The starting design was a nanobody (VHH) modelled against the large ribosomal subunit protein bL17c.

Target: MRHGNGLRKLNRTSEHRQAMLRNMMNSLITHEAIKTTLPKAKELRRVVEPMITLAKQSTVANRRLAFARLRDQDSVKKLFDELGPRYKTRPGGYTRILKMGFRVGDNAPMAFVELVDRPEPVAAAAVEEKTAS

Starting design: AVQLQASGGGFVQPGGSLRLSCAASGFTMILNRMGWFRQAPGKEREFVSYIRLRSGTTYYEDSVKGRFTISRDNSKNTVYLQMNSLRAEDTATYYCAAIYDYPGIDVARIYWGQGTQVTVSS

Predicted complex (target, then binder):
Amino acid sequence: MRHGNGLRKLNRTSEHRQAMLRNMMNSLITHEAIKTTLPKAKELRRVVEPMITLAKQSTVANRRLAFARLRDQDSVKKLFDELGPRYKTRPGGYTRILKMGFRVGDNAPMAFVELVDRPEPVAAAAVEEKTAS
Amino acid sequence: AVQLQASGGGFVQPGGSLRLSCAASGFTMILNRMGWFRQAPGKEREFVSYIRLRSGTTYYEDSVKGRFTISRDNSKNTVYLQMNSLRAEDTATYYCAAIYDYPGIDVARIYWGQGTQVTVSS
Repeated sequence: MRHGNGLRKLNRTSEHRQAMLRNMMNSLITHEAIKTTLPKAKELRRVVEPMITLAKQSTVANRRLAFARLRDQDSVKKLFDELGPRYKTRPGGYTRILKMGFRVGDNAPMAFVELVDRPEPVAAAAVEEKTAS
Repeated sequence: AVQLQASGGGFVQPGGSLRLSCAASGFTMILNRMGWFRQAPGKEREFVSYIRLRSGTTYYEDSVKGRFTISRDNSKNTVYLQMNSLRAEDTATYYCAAIYDYPGIDVARIYWGQGTQVTVSS
């Protein structure tokens, strides 16, 4: 009796968790740095680093696998066009977790997750160039 | 872009004090927080302290509470880290960091300064 209820709970929790992790992966790929809780940062690292490894070989099959996980065409494009080549010679460890104290209210442990060896983002460089002239 | 200039590191005996400063320039109005991280040789970069630039609210890693004080001077876009009662385990390269949080989502951008060395040794 309880095994059936437990399976339904696990499926709903797994679906919610997968959607959360998908959103965080898309955000990290797009912005290359995000803020989250420390437990979520550790989970994000676990799921996003295999995605970067996958992107080192830009095949149709690999792009389809990445889309199945990310569900976002722009994220998949950036993953394969920029991140895969960027880390091609790196055997792993593409992310850095920076512990960042505790959130007000619930005292949750907070962290930043960033991609290592990231170039300066194009938007920030473009703004600097426009204002510097 | 935002540039960060850190200074104030040096050699000090245990129990001594140092004051680090970090000046931000460029598009600093986008920044929400500034703070300090440190990295000892062979270790991961670890959080030390930050201050929220608008409210002045501060936060500290447990190992430095009561010994380190972060403060700000918004007119100079500068934050300071007063380090008192220094110990050998405080020896590290100290990095200033500035953080921009995207509105409406939990996404951040981190700008790093160059490190300044702090060495605590008898």

All structures and binding outcomes here were predictions from a modelled interface, not measurements. Numbering is sequential along each chain, not by an antibody scheme, and residues belong to the binder unless assigned to the target.

The nanobody lay mainly across the target's strands. Framework Phe37 and Trp112 covered target Leu98, while Phe47, with Tyr50 and Tyr59 of CDR2, lined target Lys99 to Phe102. CDR3 gathered around target Phe112, reached target His31 and Ile34, and formed a salt bridge from Asp101 to target Lys35. Arg33, Arg45 and Arg109 sat near like charges: target Lys35, Arg96 and Arg118, respectively.

## Variant 1

Following Tyr50→Leu + Val107→Ser + Arg109→Asp, the complex was predicted to be less stable. Tyr50 had rested on target Met100, Val107 on target His31 and Ile34, and Arg109 on target Pro121. The variant could not be placed reliably, and no single mutation could be blamed.

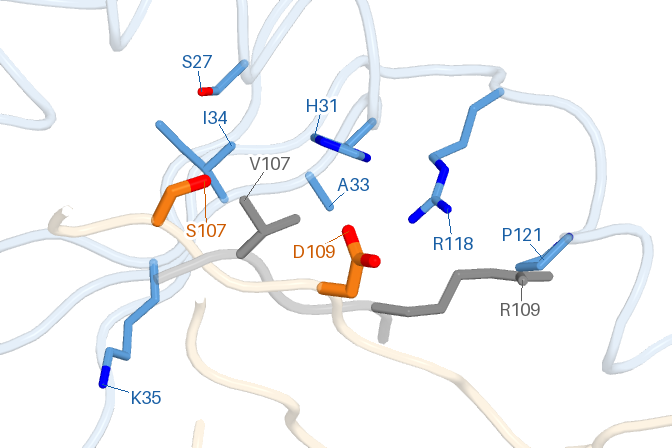
Val107→Ser and Arg109→Asp near target His31, Ile34 and Arg118, with old side chains gray, new ones orange and target residues blue. In every panel, a dashed line is a polar contact in that particular model; a bond that most other predictions lack is treated as absent in the text.

## Variant 2

With Ile105→Leu + Arg109→Gln + Ile110→Thr in CDR3, the target was expected to be held more weakly. Ile105 had only grazed target His31, Arg109 had met target Pro121, and Ile110 had leaned on target Phe112. A smaller, polar threonine may have suited that ring less well, but its effect was not isolated and the binding geometry was uncertain.

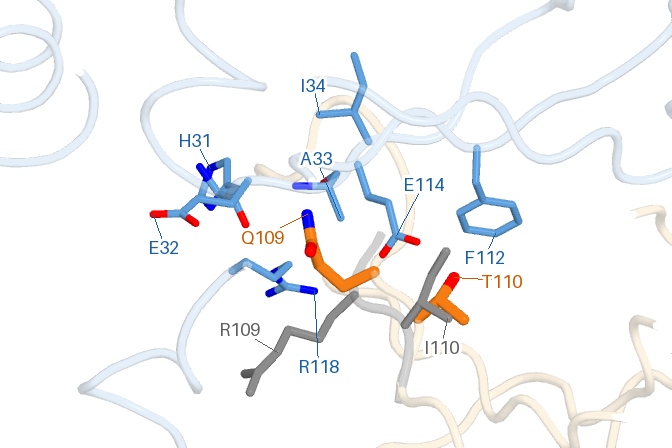
Ile110→Thr and Arg109→Gln, overlaid on the earlier pose, near target Phe112, Glu114 and Arg118.

## Variant 3

Grafting Asp106→Ile onto the starting design loosened its predicted grip. This CDR3 aspartate had lain against target Lys35. No dependable pose emerged, though a branched hydrocarbon was plausibly a poorer neighbour for lysine than an acid.

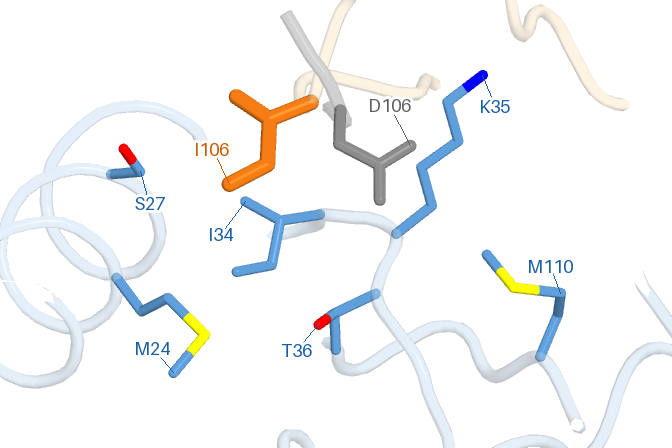
Asp106→Ile beside target Ile34, Lys35 and Thr36.

## Variant 4

For Tyr111→His, the computed binding outlook was unfavorable. Tyr111, in CDR3, had made no lasting contact with the target, and the variant's placement was uncertain, so the contacts did not explain the loss.

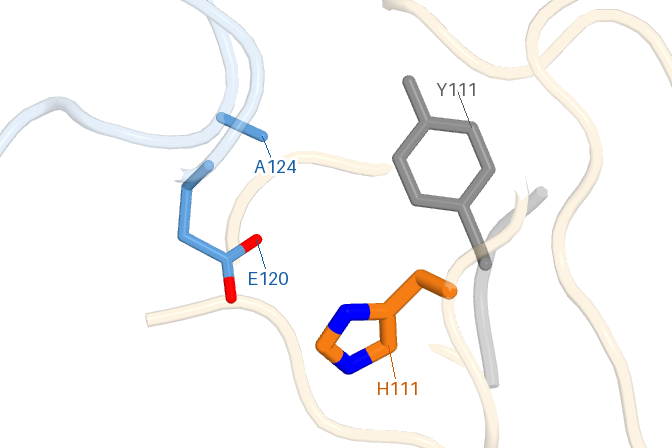
Tyr111→His with target Glu120 and Ala124.

## Variant 5

After Ile99→Met, the modelled complex was less stable. Ile99 of CDR3 had touched both target Met100 and Phe112. Flexible methionine may have fitted this nonpolar patch less snugly than branched isoleucine, although there was no trustworthy pose to check.

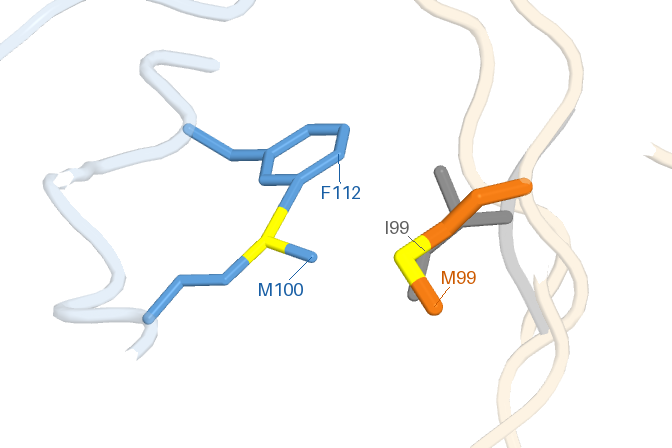
Ile99→Met beside target Met100 and Phe112.

## Variant 6

Adopting Tyr50→Ile was predicted to weaken the hold on the target. The tyrosine had lain on target Met100, and the variant found no convincing placement. Leucine here had also been part of a poorer variant, suggesting that the methionine preferred a broad aromatic face to an aliphatic one.

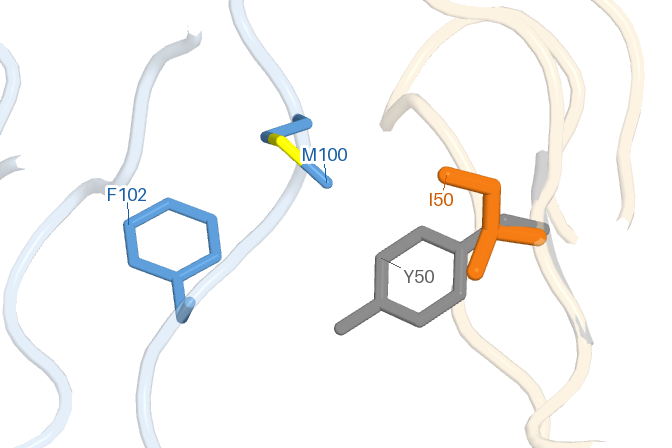
Tyr50→Ile near target Met100 and Phe102.

## Variant 7

Introducing Arg109→Asn loosened the modelled grip. It removed a positive charge near target Arg118, but also the long side chain that had reached target Pro121. Lost packing may have outweighed any relief from repulsion, though the new pose was unresolved. The starting sequence remained the working design.

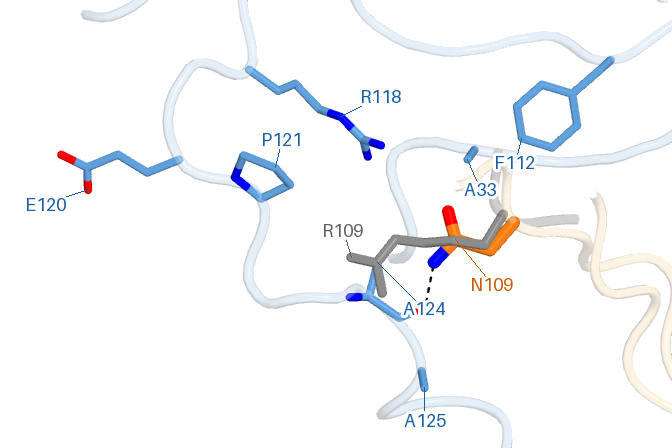
Arg109→Asn near target Arg118 and Pro121.

## Variant 8

The predicted binding outlook for Asp101→Glu was favorable. Both acids formed a salt bridge with target Lys35, but glutamate is one methylene longer, and the binder shifted. The Ile110 backbone gained a hydrogen bond to target Arg118. Meanwhile, Phe47 left target Lys99, and Tyr59 lost its contact with target Gly101 and its hydrogen bond to the target Phe102 backbone. The extra reach perhaps let the binder settle better while keeping the charge pair. This became the working design.

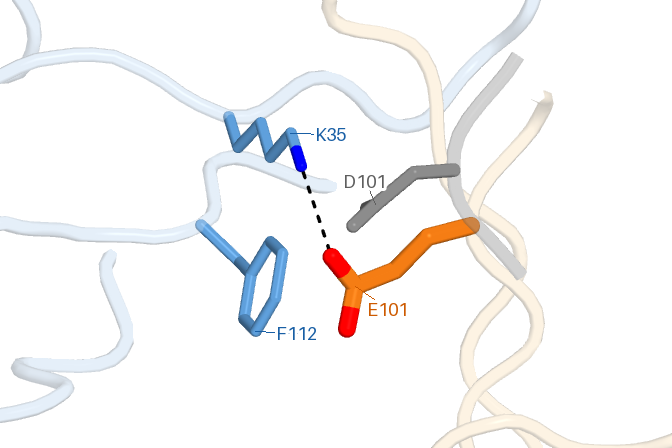
Asp101→Glu with target Lys35 and Phe112.

## Variant 9

Following Arg33→Ile, the complex was computed to be more stable. The CDR1 arginine had stood near positively charged target Lys35, whereas isoleucine nestled against target Met100 and Phe112. Tyr50 also gained a hydrogen bond to the target Met100 backbone, and Glu101 met target Phe112. Reduced repulsion and added nonpolar contact probably both helped. The mutation was carried forward.

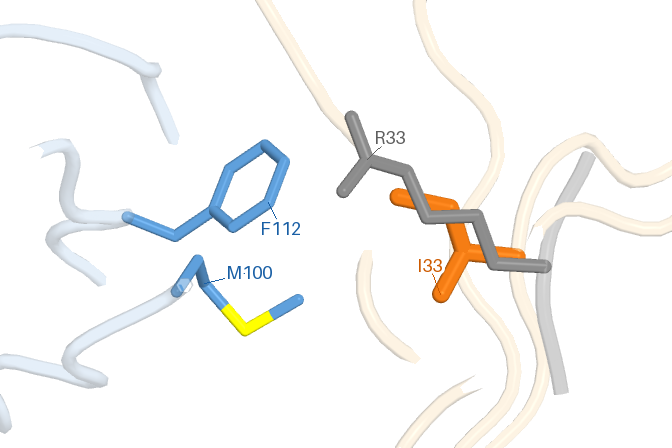
Arg33→Ile beside target Met100 and Phe112.

## Variant 10

With Asp106→Tyr, the target was expected to be held far more weakly. In the working design, Asp106 had rested against target Lys35, their backbones joined by a hydrogen bond. The variant had no reliable pose. Together with the isoleucine result, this suggested that bulky side chains disturbed the close approach to that strand.

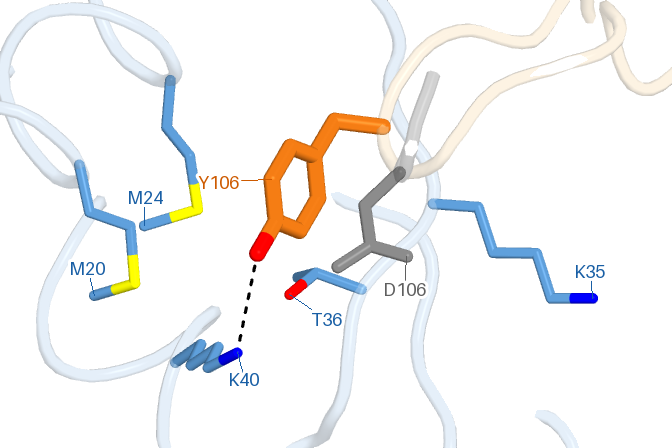
Asp106→Tyr near target Met24, Lys35 and Lys40.

## Variant 11

Grafting Glu101→Ile onto the working design weakened its predicted grip. In a shifted pose, isoleucine touched target Lys35 and Phe112, but the salt bridge was gone. Nonpolar contact apparently could not replace the charge pair, and Glu101 stayed.

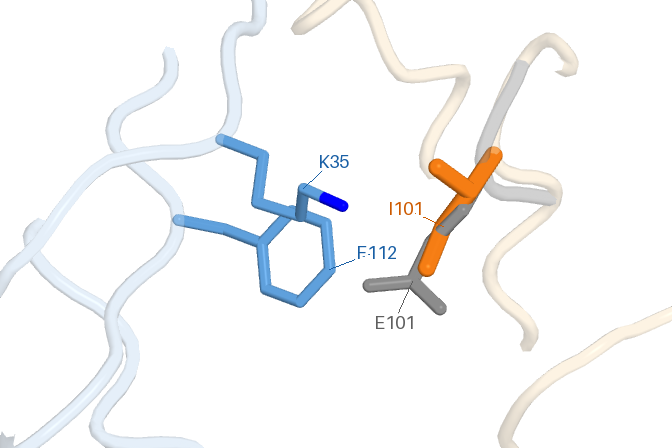
Glu101→Ile near target Lys35 and Phe112, with the old binder overlaid on the new pose.

## Variant 12

For Val107→His, the computed binding outlook was strongly unfavorable. Val107 had sat against His31 on a target helix. A larger, more polar ring may have been hard to accommodate there, but the variant could not be positioned with confidence.

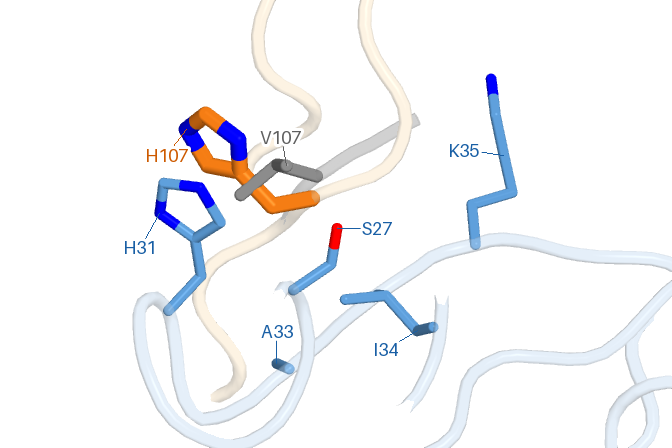
Val107→His near target Ser27, His31 and Ile34.

## Variant 13

After Leu31→Ile + Ile33→Ser + Ala108→Val, the predicted complex was more stable. The pose shifted, and Val108 kept alanine's backbone hydrogen bond with target Ala33 while extending its packing beyond target Phe112 to target Ala33, Ile34 and Lys35. Position 31 in CDR1 made no persistent contact before or after, and Ser33 gave up target Met100 and Phe112. Fuller packing at 108 was a plausible explanation, though it was not tested alone. All three mutations entered the working design.

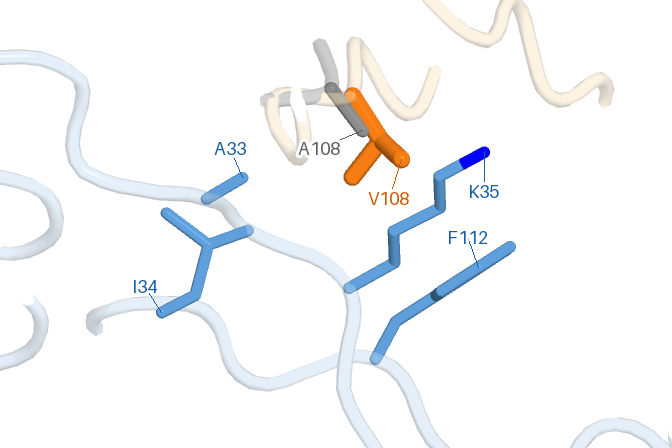
Ala108→Val among target Ala33, Ile34, Lys35 and Phe112.

## Variant 14

Adopting Val107→Asn was predicted to leave the target held much more weakly. Valine had still been touching target His31, and no credible pose emerged without it. Serine, histidine and asparagine differ in size, yet all appeared in poorer variants, hinting that polarity was the shared problem.

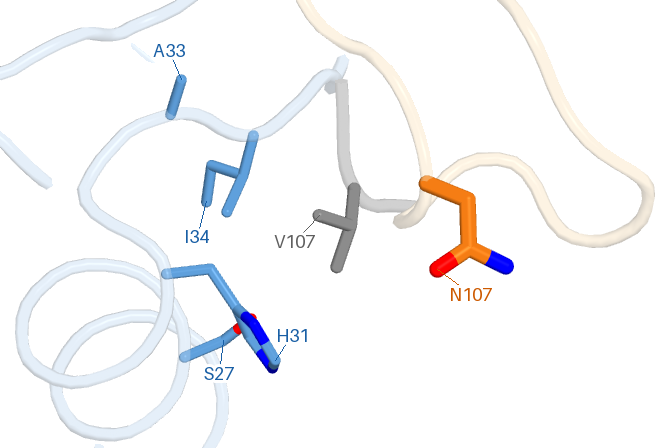
Val107→Asn, overlaid on the earlier pose, near target His31 and Ile34.

## Variant 15

Adding Ser33→Ile to the working design tightened its modelled grip. Serine had lacked a steady partner, while isoleucine again engaged target Met100 and Phe112. The binder shifted, costing the Ile110 backbone its hydrogen bond to target Arg118. Isoleucine had now outranked both arginine and uncharged serine, implying that nonpolar packing mattered beyond charge removal. It was retained.

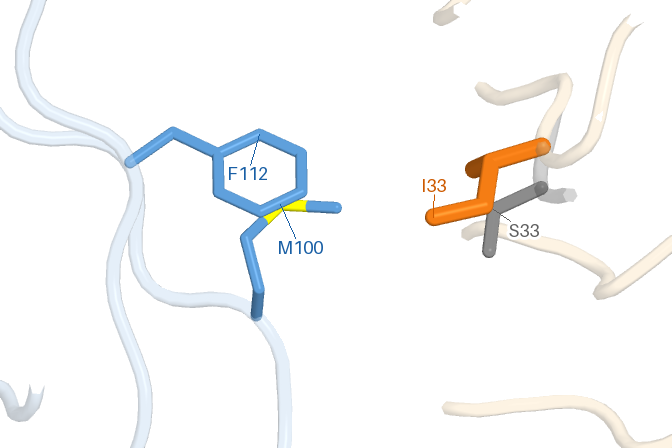
Ser33→Ile beside target Met100 and Phe112.

## Variant 16

The predicted binding outlook for Tyr50→Trp + Asp106→Ala + Arg109→Ser was unfavorable. Trp50 kept the packing and hydrogen bond with target Met100, Ala106 did likewise with target Lys35, and Ser109 removed the like charge near target Arg118 without finding a partner.

As the pose shifted, Ile110 met target Ala33 and regained its backbone hydrogen bond to target Arg118, Tyr111 reached target Pro121, and Phe37 lost target Met100. These contacts did not readily explain the decline, and the working design was unchanged.

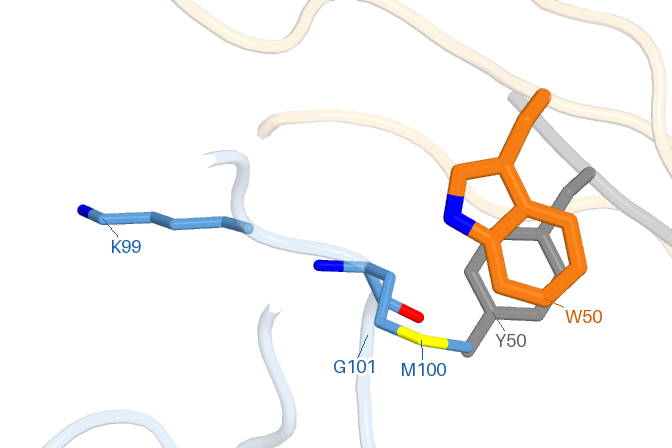
Tyr50→Trp near target Lys99, Met100 and Gly101.

## The best design

Variant 15 was best overall, with predicted binding far better than the start's. Its net mutations were Leu31→Ile + Arg33→Ile + Asp101→Glu + Ala108→Val, and its interface was modelled with confidence.

Final design: AVQLQASGGGFVQPGGSLRLSCAASGFTMIINIMGWFRQAPGKEREFVSYIRLRSGTTYYEDSVKGRFTISRDNSKNTVYLQMNSLRAEDTATYYCAAIYEYPGIDVVRIYWGQGTQVTVSS

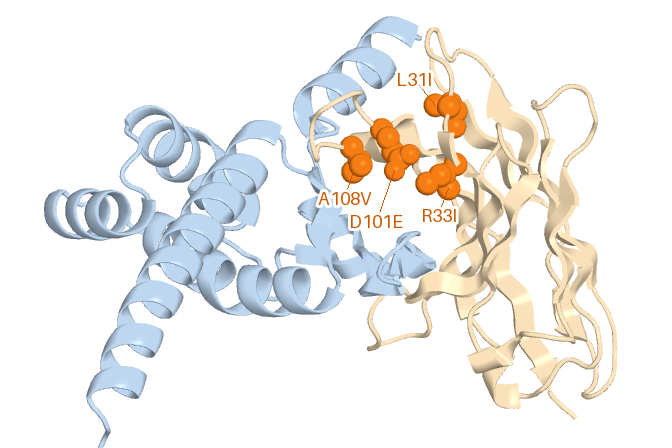
The final complex, with the target pale blue, the binder pale orange and side chains that differ from the start as orange spheres.

## What this target wants

The predictions favored nonpolar cover for target Met100 and Phe112: isoleucine at 33 and 99, tyrosine at 50 and, on evidence from combined mutations only, valine at 108 and isoleucine at 110. Framework Phe37 and Trp112 covered target Leu98, and Glu44 paired with target Arg45, though none of these was varied.

Along target His31 to Lys35, the models favored an acid at 101, preferably glutamate, a compact nonpolar valine at 107, and backbone hydrogen bonds from 106 and 108. They argued against bulk in place of Asp106, polar residues at 107, arginine or serine at 33, and histidine at 111. Removing a like charge was no guarantee, since every variant replacing Arg109 ranked lower. The predictions favored that move at 33, where the replacement also added packing.